User: A lone tryptophan sits in the mostly helical site on my target, a Tai4 family T6SS amidase immunity protein from Pluralibacter gergoviae.

Target: MGAKIIHRYYIFMLMIVSLSAAAKVLPETSSFTQQQIFTHWVENRCIGKITADKALVSDANASAAAWLEVSSLPVEVFEKADAAIDKGLKEPLTGSTHYSYNVLKCTLIAQSRDIQHLYSQ

Starting nanobody: EVQLVESGGGLVQPGGSLRLSCAASGYISSIKVVGWYRQAPGKGREFVAAIRSSGITDYADSVKGRFTISRDNSKNTVYLQMNSLRAEDTAVYYCAAFLRGDALPGYWGQGTQVTVSS

The predicted pose of the binder on its target:
């Protein structure tokens, strides 16, 4: 094992650190896996259904549309997912009477078997 | 505003063909997806086919291999070529558009009747 091998690893490590410093911007939606893209669509679409704040409804739906833009899944899958979100929102989620936990519920719905099964079909 | 106008429906015998057109006007640069949907009497509206601005197409299982969606950007028109028509394809066919910022279709045409009958 020569000092030359260790020196080359130092050069690679420095170049890696430099590239990491350049990655301070938010990731692109297109950099996610297709399964992540679908899951994020479901979560954002669900957020748009649980609020009376018109600005948040609009932003949540626009955010879901941005995930759809980079999805390769058939449009029909998203329509089935929309119905599954409505079904999931009707299920009770017990907790504090002070909080409804609808944001948590959207996260759970997006990770649910019913939703993830639509992706894997 | 986006306006969608369907045309090309009519009466056809089983096994026949029809070509539906969806002409778009208004602020069409915002359209990301155009889809065809249909509604038979007493039934809910169902997905038929869609084409994305990228050119990606998808189809309902019931129409795969018989229907083809296509786009002519010079005419701002999306087509649905329907071959090997069956009685169960009888419905009002709707064109729908997904705009930038829409998670599901936000604009709908008036519908065009397709009747498959001997």
């Amino acid at each position: 094992m020569g000092a030359k091998i260790i020196h080359r690893y130092y050069i690679f490590m420095l170049m890696i650190v430099s590239l990491s410093a350049a990655a301070k911007v938010l990731p692109e939606t297109s950099s996610f896996t297709q399964q992540q893209i679908f899951t994020h669509w479901v979560e954002n679409r669900c957020i748009g259904k649980i609020t009376a704040d018109k600005a948040l409804v609009s932003d949540a739906n626009a955010s879901a549309a941005a995930w759809l833009e980079v999805s390769s899944l058939p449009v029909e899958v998203f329509e089935k997912a929309d119905a599954a979100i409505d079904k999931g929102l009707k299920e009770p989620l017990t907790g504090s009477t002070h909080y409804s936990y609808n944001v948590l519920k959207c996260t759970l719905i997006a990770q649910s078997r019913d939703i993830q099964h639509l992706y894997s079909q | 505003e986006v306006q969608l106008v369907e045309s090309g429906g009519g009466l056809v015998q089983p096994g026949g063909s029809l070509r539906l057109s969806c002409a778009a006007s208004g602020y069409i640069s915002s359209i990301k997806v155009v889809g065809w949907y249909r509604q038979a009497p007493g039934k809910g509206r169902e997905f038929v086919a869609a084409i994305r601005s990228s050119g990606i197409t998808d189809y309902a299982d019931s129409v795969k291999g018989r229907f083809t969606i296509s786009r002519d950007n010079s005419k701002n028109t999306v087509y649905l070529q329907m071959n090997s028509l069956r009685a169960e394809d009888t419905a009002v066919y709707y064109c729908a558009a997904f705009l930038r910022g829409d998670a599901l279709p936000g604009y709908w045409g008036q519908g065009t009747q397709v009747t498959v009958s001997s």

How are swaps judged?

Advisor: Each design is compared with the baseline, the best so far. All structures and binding changes are computed, not measured. Numbering runs sequentially along each chain, without an antibody scheme.

User: The binder's Asp102, in CDR3, grazes target Asn61, Ala65 and Leu68. Is binding enhanced by D102I?

Advisor: No, predicted binding is diminished. The design has no reliable pose, so contacts cannot explain why.

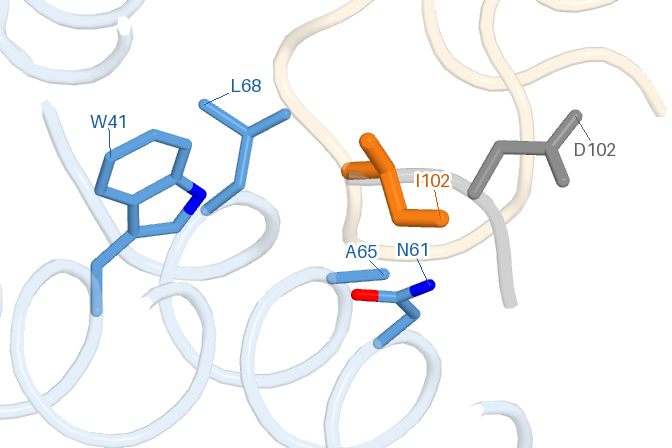
D102I overlaid on the baseline pose, with the old side chain gray, the new orange, and target Trp41, Asn61, Ala65 and Leu68 blue. Here and below, any dashes link polar atoms that lie close in one sampled model; the text follows the consensus of the predictions, so the two can differ.

User: CDR2's Ser53 makes no lasting contact, while CDR3's Leu104 rests against target Glu79 and Asp82. Do S53R and L104F together weaken or strengthen binding?

Advisor: They weaken predicted binding. The placement becomes uncertain, and neither swap can be blamed alone.

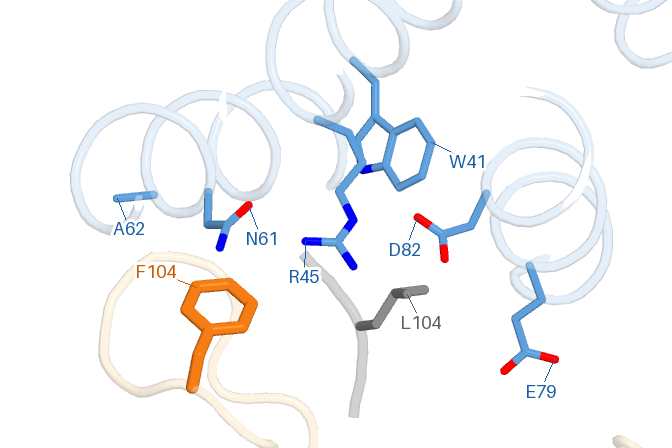
L104F overlaid on the baseline pose, near target Trp41, Arg45, Glu79 and Asp82.

User: CDR3's Gly101 brushes target Asn61, Ala62 and Ala65. Rate G101L: helps, hurts, or neutral?

Advisor: It hurts, by prediction. No dependable pose emerges to show why.

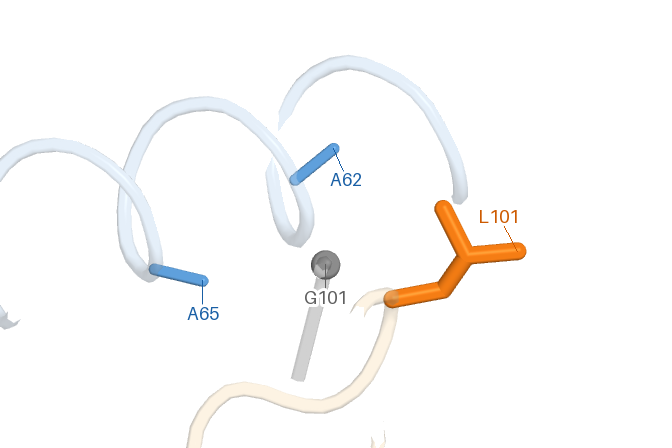
G101L beside target Ala62 and Ala65.

User: Back to binder Leu104, against target Glu79 and Asp82. Is binding enhanced by L104E?

Advisor: No, modelled binding is diminished. The pose is unresolved, but a negative charge would plausibly be repelled by those acidic neighbours.

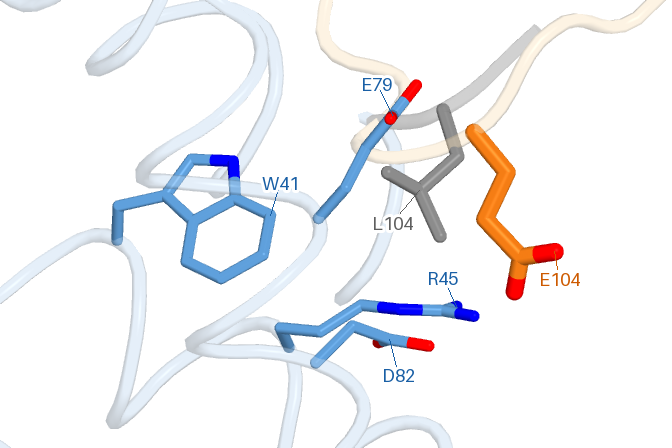
L104E overlaid on the baseline pose, near target Trp41, Arg45, Glu79 and Asp82.

User: Does D102L, replacing the binder aspartate that skims target Asn61, Ala65 and Leu68, weaken or strengthen binding?

Advisor: It weakens computed binding, with no trustworthy pose. Isoleucine also fares poorly, so the loop may prefer a polar residue here. The starting nanobody remains the baseline.

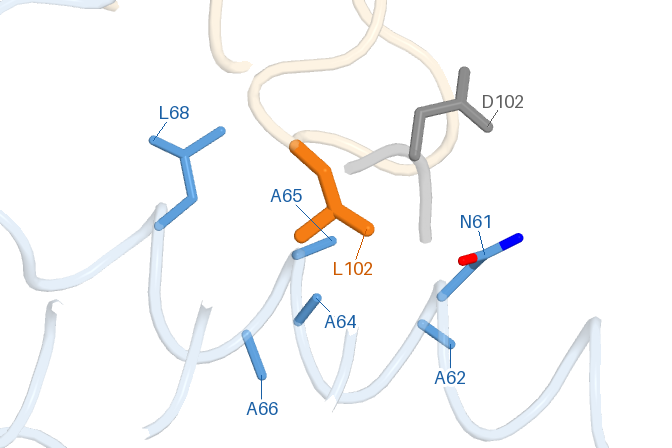
D102L overlaid on the baseline pose, near target Asn61, Ala65 and Leu68.

User: CDR3's Phe98 lies against target Leu68 and Val75. Does F98W help, hurt, or leave things neutral?

Advisor: It helps predicted binding and joins the baseline. Trp98 keeps Val75 but loses Leu68, and binder Ala50 and Asp58 stop packing against Val75. The larger ring may fit this hydrophobic patch better, though the contacts alone don't explain the gain.

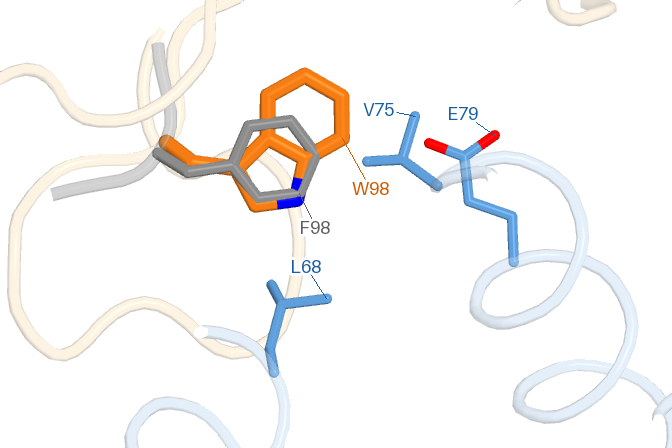
F98W with target Leu68, Val75 and Glu79.

User: CDR1's Val33 only just reaches target Val75. Is binding enhanced by V33I?

Advisor: Yes, predicted binding is greatly enhanced, and the swap is kept. Ile33 settles against target Leu68, while binder Ala103 gains contact with target Ala64. The extra carbon probably fills space beside the leucine.

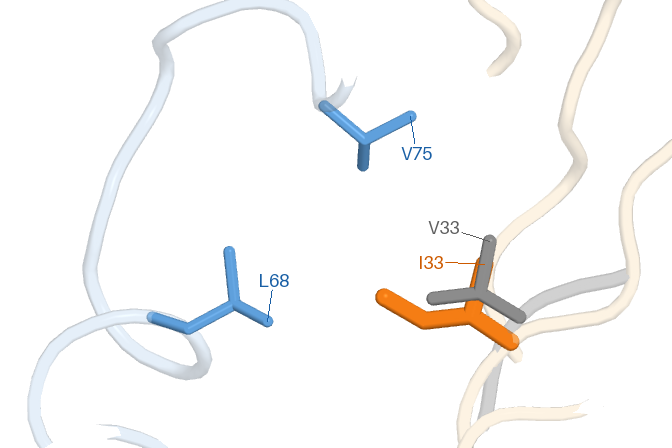
V33I with target Leu68 and Val75.

User: CDR1's Lys32 leans on target Glu69 and forms a salt bridge with it. Does K32R weaken or strengthen binding?

Advisor: Neither; modelled binding is about steady, so lysine stays. Arginine preserves both interactions, although binder Ala103 loses target Ala64. Either positive side chain seems to suit the glutamate.

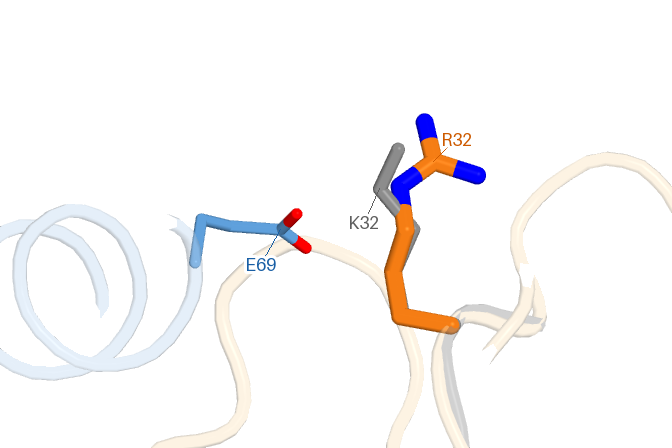
K32R beside target Glu69.

User: Binder Ile33 rests on target Leu68. How does I33F rate?

Advisor: It hurts predicted binding. Phe33 touches both Leu68 and Val75 on the target, and binder Asp58 gains a hydrogen bond to Val75's backbone. Those additions don't explain the loss; perhaps a flat ring fits awkwardly here.

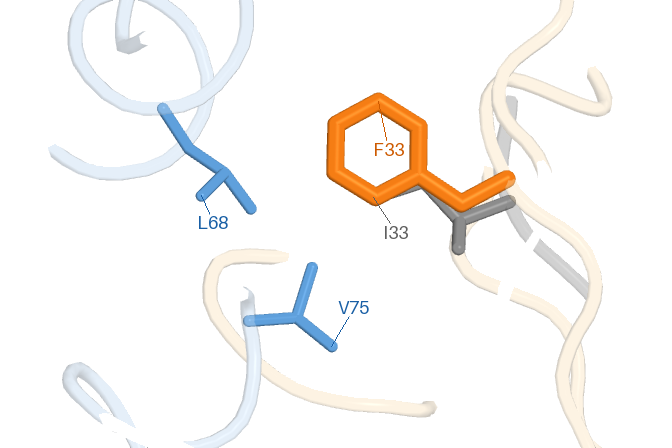
I33F with target Leu68 and Val75.

User: CDR1's Ser30 has no stable contact, and CDR3's Pro105 grazes target Glu79. Is binding enhanced by S30R with P105S?

Advisor: No, computed binding is sharply diminished, with no reliable pose. Losing proline's rigidity or adding a bulky charge could be responsible, but the effects can't be separated.

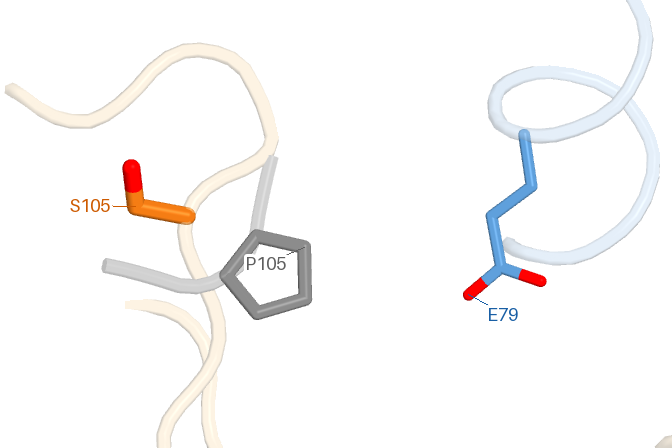
P105S beside target Glu79.

User: Does I33L, replacing the binder isoleucine against target Leu68, weaken or strengthen binding?

Advisor: It greatly weakens predicted binding and leaves the placement uncertain. These side chains are isomers, which suggests that where they branch matters.

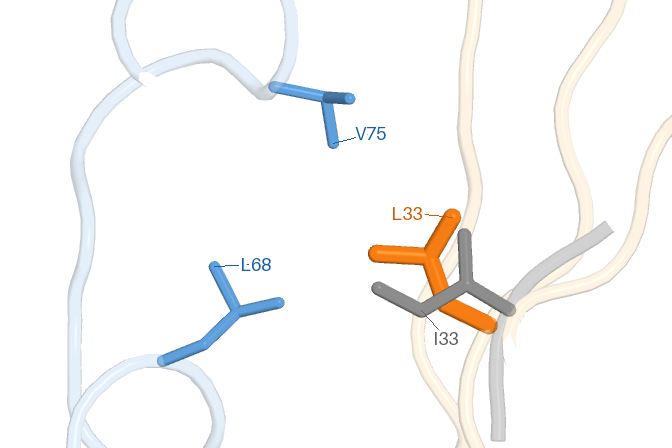
I33L with target Leu68 and Val75.

User: In CDR3, Leu99 makes no consistent contact, and Gly101 skims target Asn61, Ala62 and Ala65. Rate L99T with G101Y: helps, hurts, or neutral?

Advisor: The pair helps modelled binding, and both enter the baseline. Tyr101 lies against target Ala62, while Thr99 has no steady partner. A ring may cover the small alanine in a way the earlier leucine cannot, but neither swap is isolated, so the credit stays shared.

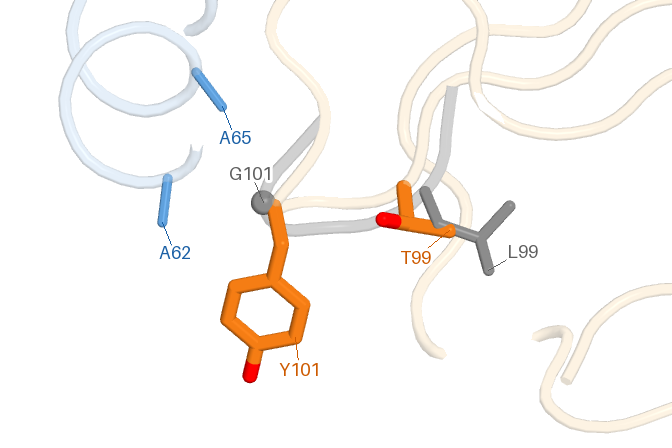
G101Y and L99T with target Ala62 and Ala65.

User: Binder Ile33 now contacts target Leu68 and Val75. Is binding enhanced by I33L on this baseline?

Advisor: No, predicted binding is diminished. Leu33 loses Leu68 and merely brushes Val75. Isoleucine seems to combine reach and shape better than valine, leucine or phenylalanine.

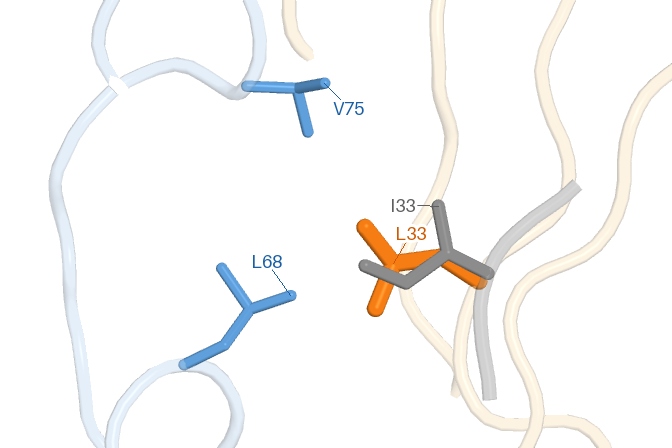
I33L in this design, with target Leu68 and Val75.

User: CDR3's Ala103 sits against the target's tryptophan, Trp41. Does A103Y weaken or strengthen binding?

Advisor: It weakens computed binding. Tyr103 keeps Trp41 and adds target Arg45, Asn61 and Ala64, but binder Tyr101 loses target Ala62. The bulk probably shifts the loop.

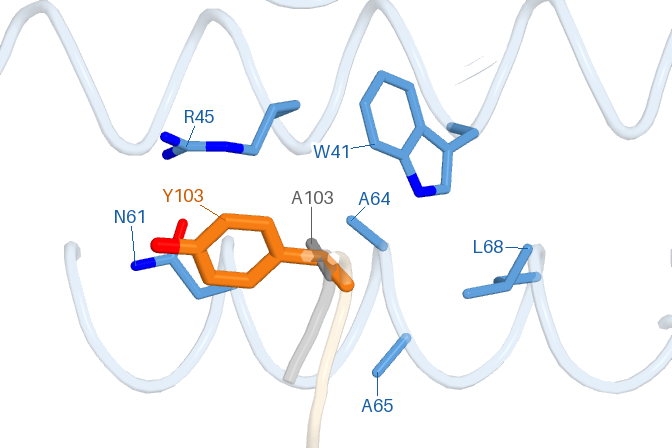
A103Y among target Trp41, Arg45, Asn61 and Ala64.

User: CDR2's Asp58 rests on target Pro74, and binder Pro105 grazes target Glu79. How does D58E with P105A rate?

Advisor: About neutral in the predictions, so the baseline stands. Glu58 keeps Pro74, reaches target Val75 and hydrogen-bonds to its backbone. Ala105 has no lasting contact, and binder Ala103's backbone gains a hydrogen bond to target Trp41. Extra flexibility might offset these additions.

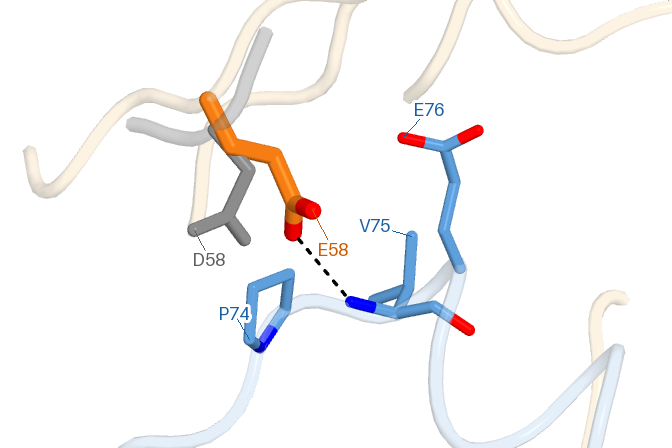
D58E with target Pro74, Val75 and Glu76.

User: CDR2's Arg52 hydrogen-bonds to the backbone of target Leu68, Ser71 and Leu73. Is binding enhanced by R52M?

Advisor: No, predicted binding is greatly diminished. Met52 holds no steady contact. Arginine can donate hydrogen bonds to several backbone carbonyls where a helix gives way to a loop; methionine's side chain cannot, which likely explains the loss.

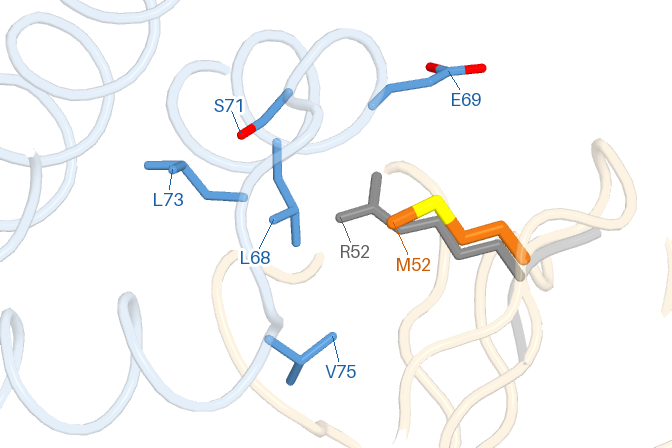
R52M with target Leu68, Glu69, Ser71, Leu73 and Val75.

User: Does A103W, replacing the binder alanine against target Trp41, weaken or strengthen binding?

Advisor: It severely weakens modelled binding. Trp103 touches target Trp41, Arg45, Asn61 and Ala64, but other binder residues give up target partners: Arg52 its bond to Leu68, Tyr101 its contact with Ala62, and Leu104 its contact with Trp41. As with tyrosine, crowding seems likely, here spreading further.

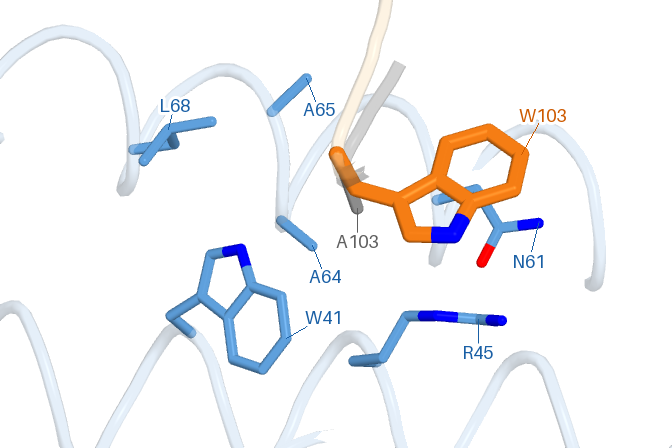
A103W among target Trp41, Arg45, Asn61 and Ala64.

User: Which design is best overall?

Advisor: The one carrying V33I, F98W, L99T and G101Y. It is predicted to bind far better than the start, with a confidently modelled interface.

Its sequence: EVQLVESGGGLVQPGGSLRLSCAASGYISSIKIVGWYRQAPGKGREFVAAIRSSGITDYADSVKGRFTISRDNSKNTVYLQMNSLRAEDTAVYYCAAWTRYDALPGYWGQGTQVTVSS

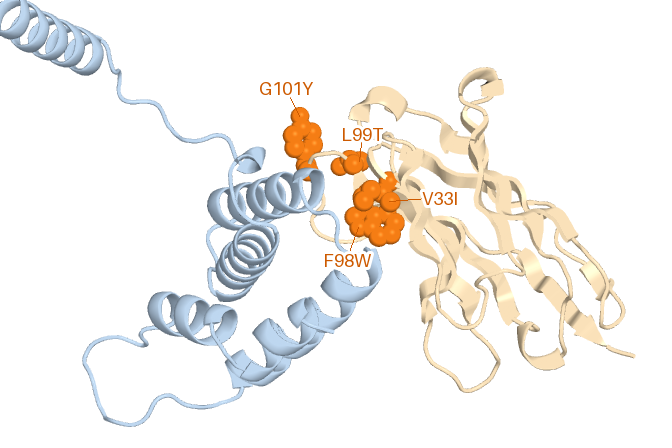
The whole final complex, target pale blue and binder pale orange, with side chains that differ from the start as orange spheres.

User: What does this target want from a binder?

Advisor: The predictions favor well-fitted hydrophobic cover for target Leu68 and Val75, supplied by binder Ile33 and Trp98. Around that patch, they favor binder Arg52 bonding to the target backbone and a positive residue at binder position 32 facing target Glu69.

In CDR3, they favor small Ala103 against target Trp41, nonpolar Leu104 against target Trp41, Phe78, Glu79 and Asp82, and Tyr101, accompanied by Thr99, over target Ala62. Framework Tyr37 hydrogen-bonds to target Glu79 and framework Phe47 meets target Val75 and Glu76, though neither is varied.

They disfavor removing the binder's Arg52, or placing leucine or phenylalanine at 33, leucine at 101, leucine or isoleucine at 102, large rings at 103, or glutamate at 104. Extra contacts appear to be a poor trade when they displace existing ones.